Student: The target is a Roadblock/LAMTOR2 domain-containing protein from Flavobacteriales, with this sequence: MVDLNILVAETGADSGLIFSIDGILIESYNLEYDGNVAAMIGMILKMSLELSEDLNKGDLKQLMIKNCDGIVVANKDHNDNCIALLSKDLSKMGLLLRKMDTIFNN

The starting minibinder is: SRRRRRRRLVERTRTVNLGGRPVRITLRAEPPDDPNAYAIAELEIALDEDGDVVTLEVYLRVAQ

Predicted structure:
């Protein structure tokens, strides 16, 4: 089981959540509107899977959403269990991507 | 030499209900020029009443 408070601390993220791809929140750390965030990211993940299939690229493992105000990194496993980390600090991008790869590629 | 006339865009639109408020999400991408590159998509999020749209970049990484 992933410990969100440790994961957030190790990556320098601001917040995190564990959820199913259907948008059902399991756990959150330091996150307002956590149920709504789970629903949004779950839907974006589902749409990204469909888009990846249409682009003939294969099974989606990870997405990164960013603009000038922040970054979200989200990964899913083969059972559609998902973790997302959120940061207002774009310099954390590499650490977020690397740590999530480690968790999901074990 | 002629510029490519047609570009194939792939687009999906869905509505997610956030506490009774419908929010429209559009994800739009073009195939990357490099088959090994990340797929880059544009994410548009539209609130139901005002028509304002938030646009973000999405980078998609797939298993091979």
């Amino acid at each position: 089981m992933v410990d969100l408070n440790i994961l957030v601390a190790e990556t320098g993220a601001d917040s995190g959540l564990i959820f199913s791809i259907d948008g059902i929140l399991i756990e959150s750390y330091n996150l307002e509107y956590d149920g709504n965030v789970a629903a949004m990211i779950g839907m974006i993940l589902k749409m990204s899977l469909e888009l990846s299939e249409d682009l003939n690229k294969g099974d989606l493992k990870q997405l990164m959403i960013k603009n000038c105000d922040g970054i979200v990194v989200a990964n899913k496993d083969h059972n559609d269990n998902c973790i997302a980390l959120l940061s207002k600090d774009l310099s954390k991008m590499g650490l977020l991507l690397r740590k999530m790869d480690t968790i999901f590629n074990n | 030499s002629r510029r490519r006339r047609r570009r194939r865009l792939v687009e999906r639109t869905r509505t997610v209900n956030l506490g009774g408020r419908p929010v429209r999400i559009t994800l739009r991408a073009e195939p990357p020029d490099d088959p090994n590159a990340y797929a880059i998509a544009e994410l548009e999020i539209a609130l139901d009443e005002d028509g304002d749209v938030v646009t973000l970049e999405v980078y998609l990484r797939v298993a091979q």

Every structure and outcome here is a computed prediction, not an experimental measurement.

What happens in the first trial, with L18E in the binder's first strand?

Tutor: It ranks lower than the starting design, which remains our template. Leu18 rests against the target's Asn36 and Met40, whereas glutamate finds no lasting partner. The binder's Val16 and Ile25 also lose contacts along that helix, suggesting that a charge here loosens a larger nonpolar patch.

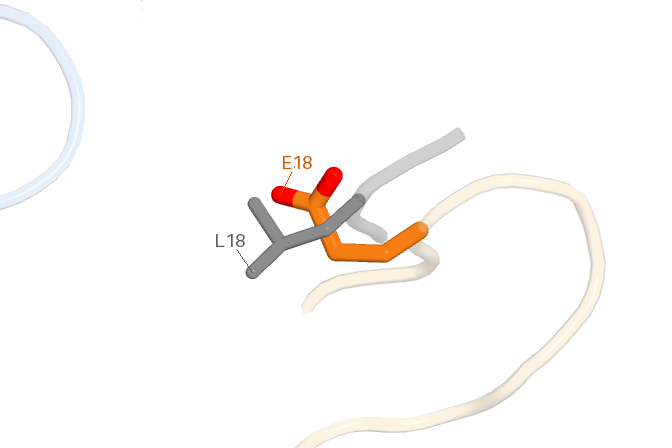
L18E, with the old binder overlaid on the new pose, old side chain gray and new orange; target residues would be blue, but none is near enough to draw. These views use one predicted model apiece and draw its polar contacts as dashes; only those that persist from model to model count as bonds in the text.

Student: What about R12M, in the same strand?

Tutor: The ranking hardly moves, so Arg12 stays. Arginine forms salt bridges with the target's Glu50 and Asp54, while methionine lies against its Met47, Glu50 and Leu51. This position borders both acidic and greasy surface, so nonpolar packing may make up for the lost charge pairing.

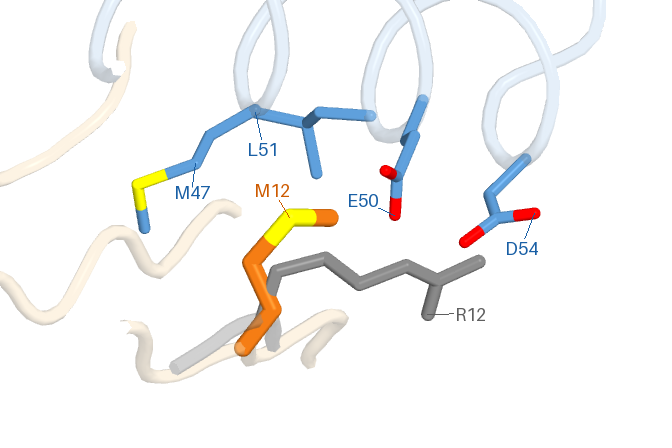
R12M with target residues Met47, Glu50, Leu51 and Asp54.

Student: And R12K+E30D?

Tutor: That pair ranks about level with the template and is not kept. Lys12 preserves the salt bridge to the target's Asp54 but simply leans against Glu50. In the binder's second strand, Glu30 only grazes the target's Leu55, and the shorter aspartate has no regular contact.

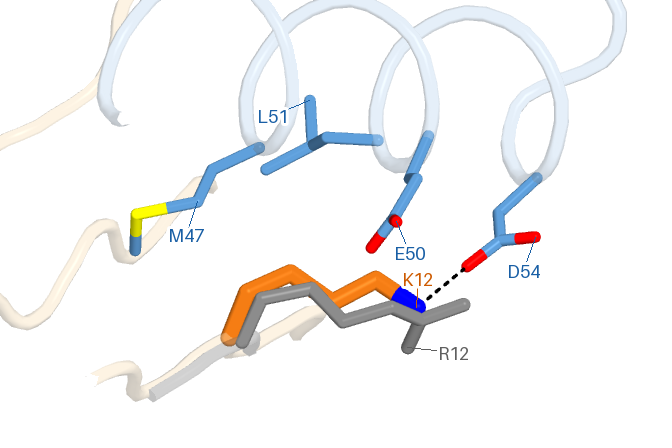
R12K with target residues Met47, Glu50, Leu51 and Asp54.

Student: How does E11R, a charge reversal in the first strand, fare?

Tutor: It ranks lower and is dropped. Glu11 just brushes the target's Leu51, and arginine engages nothing consistently, so the contacts explain little. One possibility is that the already arginine-rich binder tolerates more positive charge poorly here.

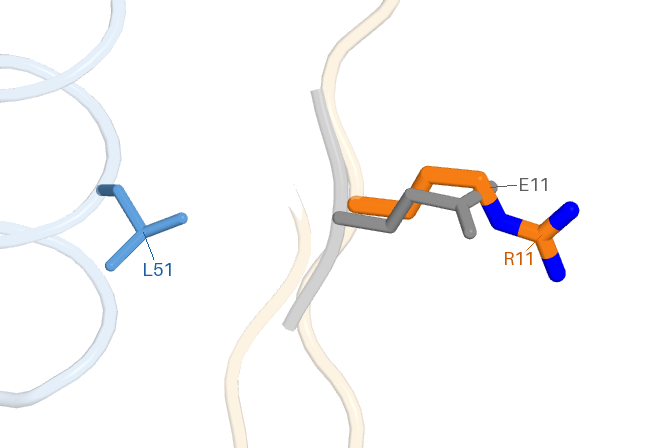
E11R with the target's Leu51.

Student: What does V62T do at the end of the fourth strand?

Tutor: It leaves the ranking essentially unchanged, and valine stays. Val62 sits along the target's loop from Lys57 to Leu60. Threonine, similar in shape but carrying a hydroxyl, gains a hydrogen bond to that loop's Lys57 backbone and loses touch with its Leu60. The exchange looks roughly even.

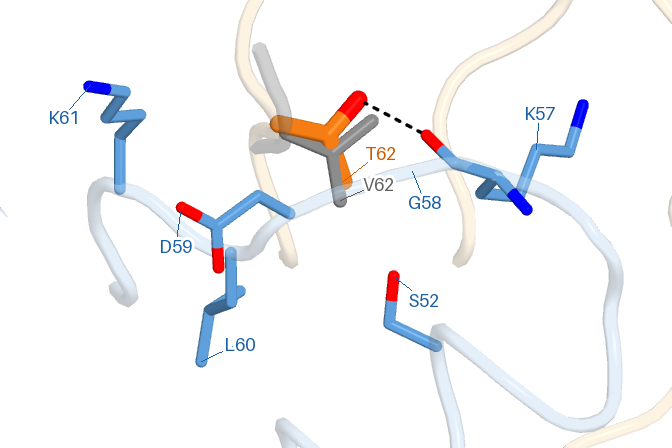
V62T with target residues Ser52 and Lys57 through Lys61.

Student: What comes of L18Q+V58Y?

Tutor: This design ranks lower and is set aside. In the template, Leu18 meets the target's Asn36 and Met40, and Val58, in the fourth strand, meets its Ile65. The mutant's placement is too uncertain to describe new contacts. Polarity at 18 or bulk at 58 could be responsible.

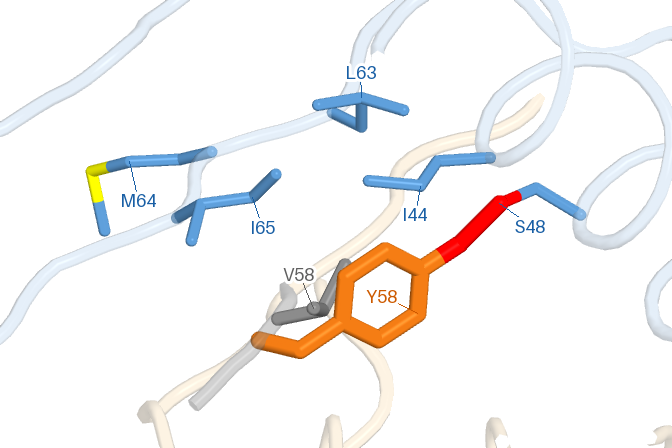
V58Y with target residues Ile44, Ser48, Leu63, Met64 and Ile65.

Student: And L56S, in the fourth strand?

Tutor: It ranks higher and becomes the template. Leu56 lies against the target's Ile65 and Asn67, while serine hydrogen-bonds to Asn67. Elsewhere, the backbone of binder Ala37 gains a hydrogen bond to target Lys57, though binder Glu57 loses its salt bridge to target Lys66, and binder Val58 leaves target Ile65. A small polar group seems to suit this end of the strand.

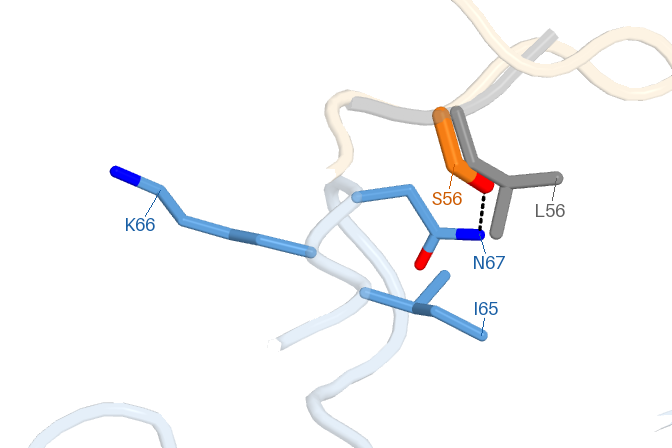
L56S with target residues Ile65, Lys66 and Asn67.

Student: Where does L18R+Y59K land?

Tutor: It ranks far lower, so neither mutation is kept. Arg18 hydrogen-bonds to the target's Asn36, which leucine merely touches, and binder Val16 loses target Ala39. In the fourth strand, Lys59 retains tyrosine's backbone pairing and packing with target Met64 but not its contact with Lys66. Charge beside the nonpolar patch, or repulsion from the target's Lys66, might each contribute.

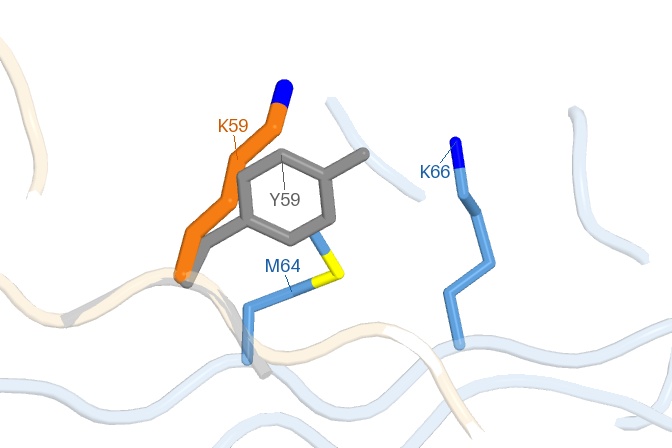
Y59K with the target's Met64 and Lys66.

Student: What about R12K by itself?

Tutor: This time it ranks higher, and Lys12 joins the template. As before, lysine keeps the salt bridge to the target's Asp54 and replaces the one to Glu50 with simple contact. That does not obviously explain a gain. The earlier trial included E30D and lacked Ser56, so either difference could matter.

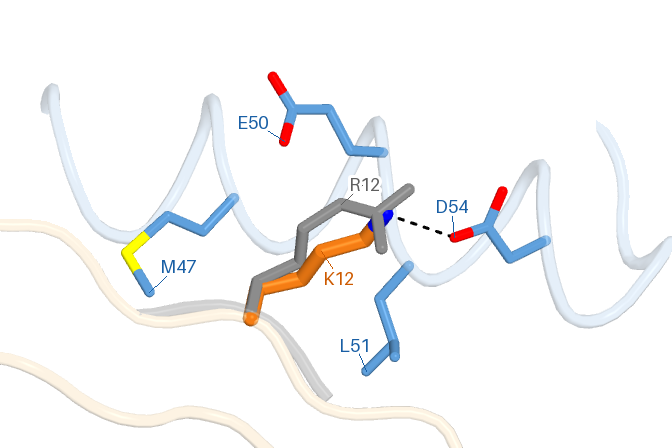
R12K with target residues Met47, Glu50, Leu51 and Asp54.

Student: How about P31K+A37P, in the loop after the second strand?

Tutor: Together they rank higher, and both carry forward. Lys31 touches the target's Leu55, as proline does. Pro37 gives up alanine's backbone hydrogen bond to target Lys57, but binder Asp34 now holds that lysine through a backbone hydrogen bond and a salt bridge. Binder Ala29 also meets target Leu51. Moving the proline may reshape the loop favorably, though neither mutation can be credited alone.

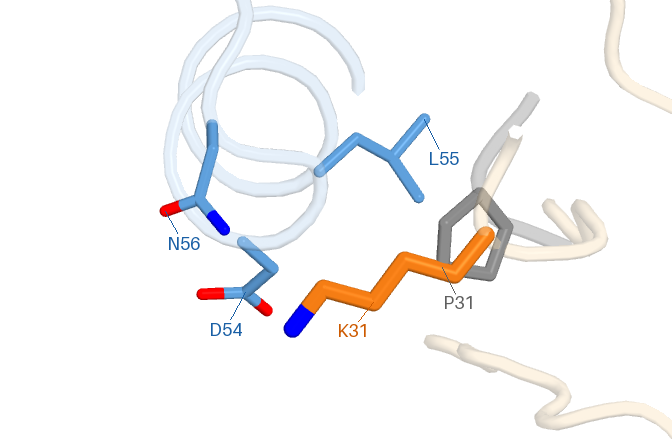
P31K with target residues Asp54, Leu55 and Asn56.

Student: What happens with R14W in the first strand?

Tutor: The design ranks much lower, and Arg14 stays. Arginine lays its chain across the target's Met43 and Met47 and pairs its charge with Glu50. Tryptophan touches the same residues but cannot form the salt bridge. The binder's Val16, Leu18 and Ile25 also lose contacts, as though the rigid ring props the sheet away from the helix.

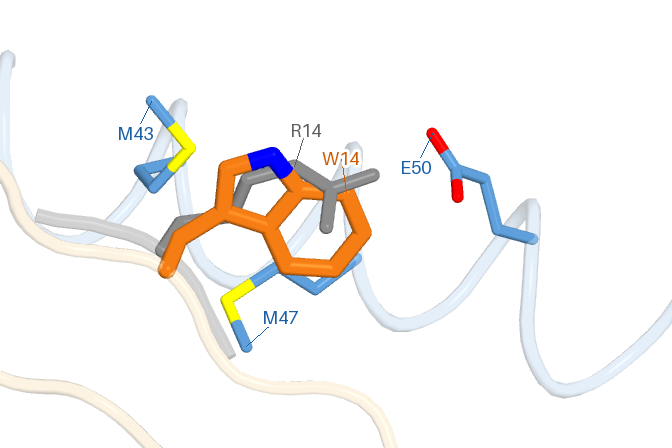
R14W with target residues Met43, Met47 and Glu50.

Student: And L18V+Y59F?

Tutor: They rank about the same, leaving the template as it is. Val18 still reaches the target's Asn36 and Met40, and Phe59 keeps the backbone pairing and packing with its Met64. Binder Gly19 gains a backbone hydrogen bond to target Asn36, while binder Val16 loses target Ala39. A smaller nonpolar residue at 18 and a ring without a hydroxyl at 59 both appear acceptable.

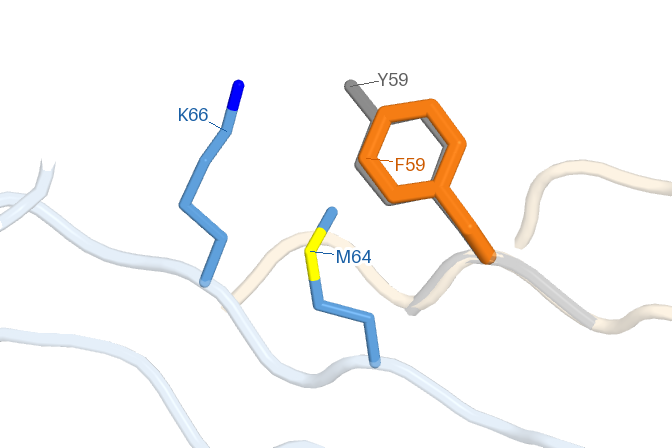
Y59F with the target's Met64 and Lys66.

Student: What does Y38Q do in the third strand?

Tutor: It ranks lower and is discarded. Tyr38 makes only glancing contact with the target's Lys57, and glutamine has no persistent contact. However, binder Asp34 loses both its hydrogen bond and its salt bridge to that lysine. The ring may support the neighboring loop, an indirect role that is easy to overlook.

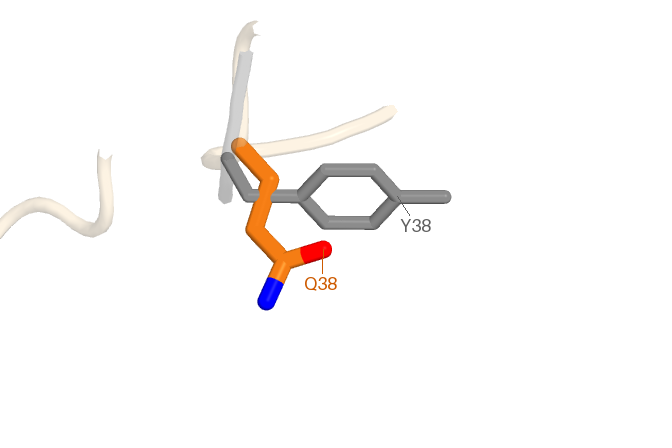
Y38Q, with no target residue near enough to be drawn.

Student: How does V10I turn out, in the first strand?

Tutor: There is no real change in rank, so valine remains. Val10 nestles against the target's Leu51, Asp54 and Leu55. Isoleucine keeps Leu51 and Asp54 but misses Leu55, so the extra carbon seems to add nothing useful.

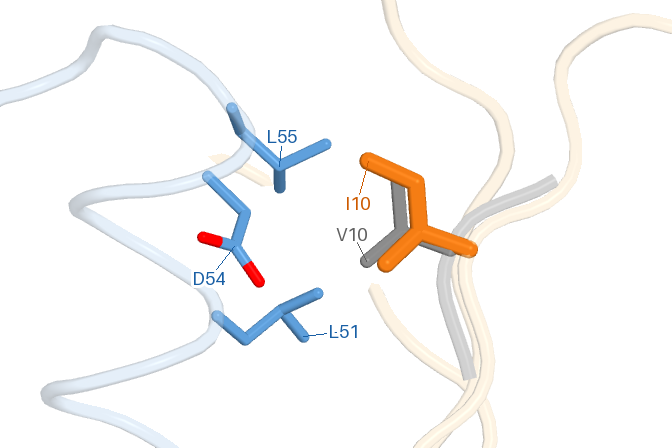
V10I with target residues Leu51, Asp54 and Leu55.

Student: What about V23I+L27Q, both in the second strand?

Tutor: That combination ranks far lower and is not kept. Ile23 touches the target's Met40, just as valine does. Leu27 sits among the target's Met47, Ser48 and Leu51, and glutamine stays there, adding hydrogen bonds to Ser48. Those bonds may not repay the cost of burying an amide in greasy surroundings. That makes L27Q the likelier cause, though the trial does not isolate it.

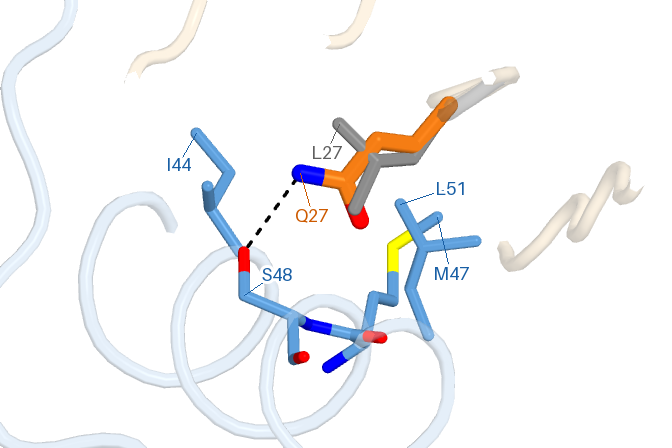
L27Q with target residues Ile44, Met47, Ser48 and Leu51.

Student: And L27N+R61E?

Tutor: It too ranks far lower and is dropped. No reliable binding arrangement emerges, so only the old contacts can guide us. Asparagine replaces the leucine that fits against the target's Met47 and Leu51. In the fourth strand, Arg61 pairs by backbone with target Lys61 and Gln62 and forms a salt bridge with Asp101, which glutamate would be expected to repel. Either mutation could be damaging.

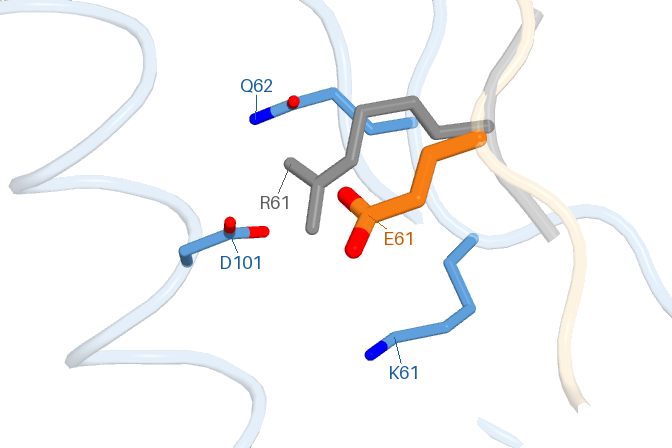
R61E with target residues Lys61, Gln62 and Asp101.

Student: What is the outcome of V16L+A63Y?

Tutor: The pair ranks higher and gives us a new template. In the first strand, Leu16 keeps valine's contacts with the target's Ala39 and Met43 and adds Met40. Near the binder's tail, Tyr63 retains alanine's backbone pairing with target Asp59, spreads over Asp59, Leu60, Lys61 and His78, and hydrogen-bonds to the Lys76 backbone. Both larger side chains appear to cover unused surface, but their contributions cannot be separated.

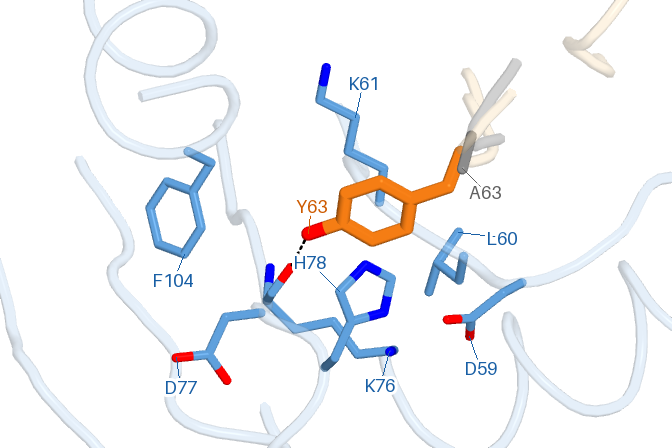
A63Y with target residues Asp59, Leu60, Lys61, Lys76, Asp77, His78 and Phe104.

Student: How does V10I+I45L fare?

Tutor: It ranks level with the template and is not adopted. Ile10 again keeps the target's Leu51 and Asp54 while missing Leu55. In the third strand, Ile45 presses against target Met40, whereas leucine only skims Met40 and Ile44. Binder Leu18 also loses that methionine, so some loosening here seems tolerable.

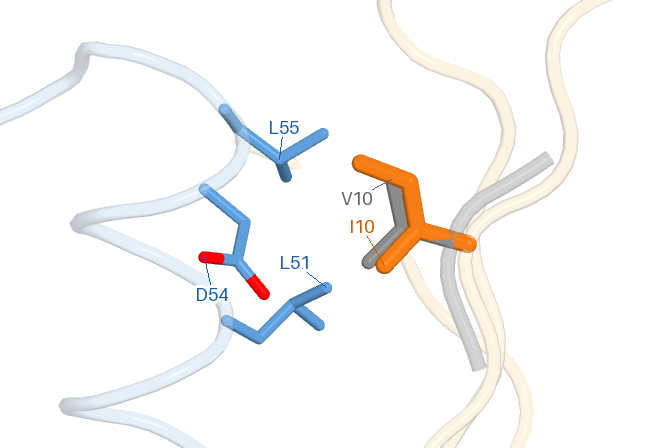
V10I with target residues Leu51, Asp54 and Leu55.

Student: And Y59P, in the fourth strand?

Tutor: The rank is much the same, and tyrosine stays. Proline still lies against the target's Met64 and keeps a backbone hydrogen bond to it, presumably through its carbonyl, since it has no amide hydrogen. The binder's Leu18 and Ile45 lose target Met40, and its Val58 shifts from target Leu63 to Ile65. An aromatic ring appears dispensable at 59.

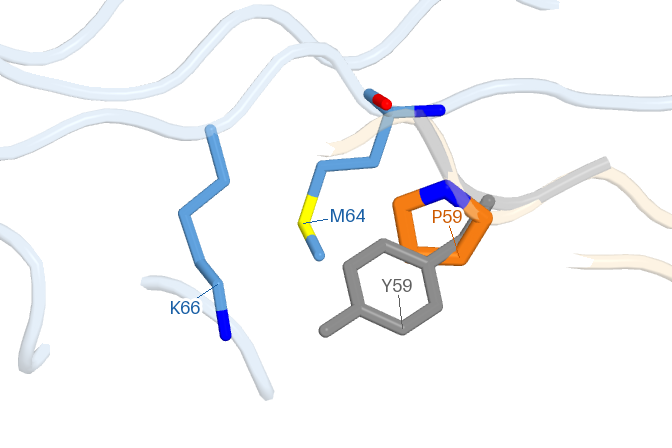
Y59P with the target's Met64 and Lys66.

Student: Which design comes out best overall?

Tutor: The one carrying R12K+V16L+P31K+A37P+L56S+A63Y. It ranks far higher than the start, and its interface is predicted with confidence. Its sequence is: SRRRRRRRLVEKTRTLNLGGRPVRITLRAEKPDDPNPYAIAELEIALDEDGDVVTSEVYLRVYQ

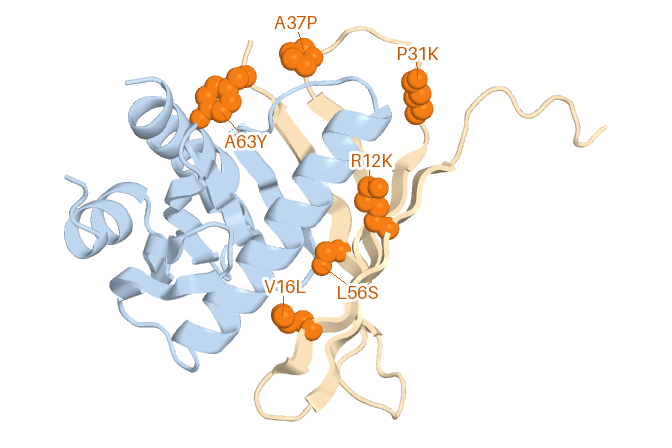
The whole final complex, with the target pale blue, the binder pale orange and side chains that differ from the start as orange spheres.

Student: So what does this target want from a binder?

Tutor: The predictions favor a nonpolar sheet face over the target's helical surface from Ala39 to Leu55. The binder's Val10, Leu16, Leu18, Ile25, Leu27, Ala29, Leu43 and Ile45 supply it. Modest nonpolar swaps are tolerated at 10, 18 and 45. Every design with a polar or charged residue at 18 or 27 ranks lower, even when it adds hydrogen bonds, although most carry a second mutation.

Along the acidic rim, they favor flexible positive side chains, with binder Lys12 facing target Asp54 and binder Arg14 facing target Glu50. Tryptophan at 14 and arginine at 11 are best avoided.

They also favor backbone pairing between binder residues 57 to 63 and the target's stretch from Asp59 to Lys66. Along it, the preferred design has a small polar Ser56 for target Asn67, a positive Arg61 for target Asp101, and an aromatic Tyr63 reaching target His78. Finally, they favor a binder loop that presents Asp34 to the target's Lys57, with the binder's Tyr38 left in place beside it.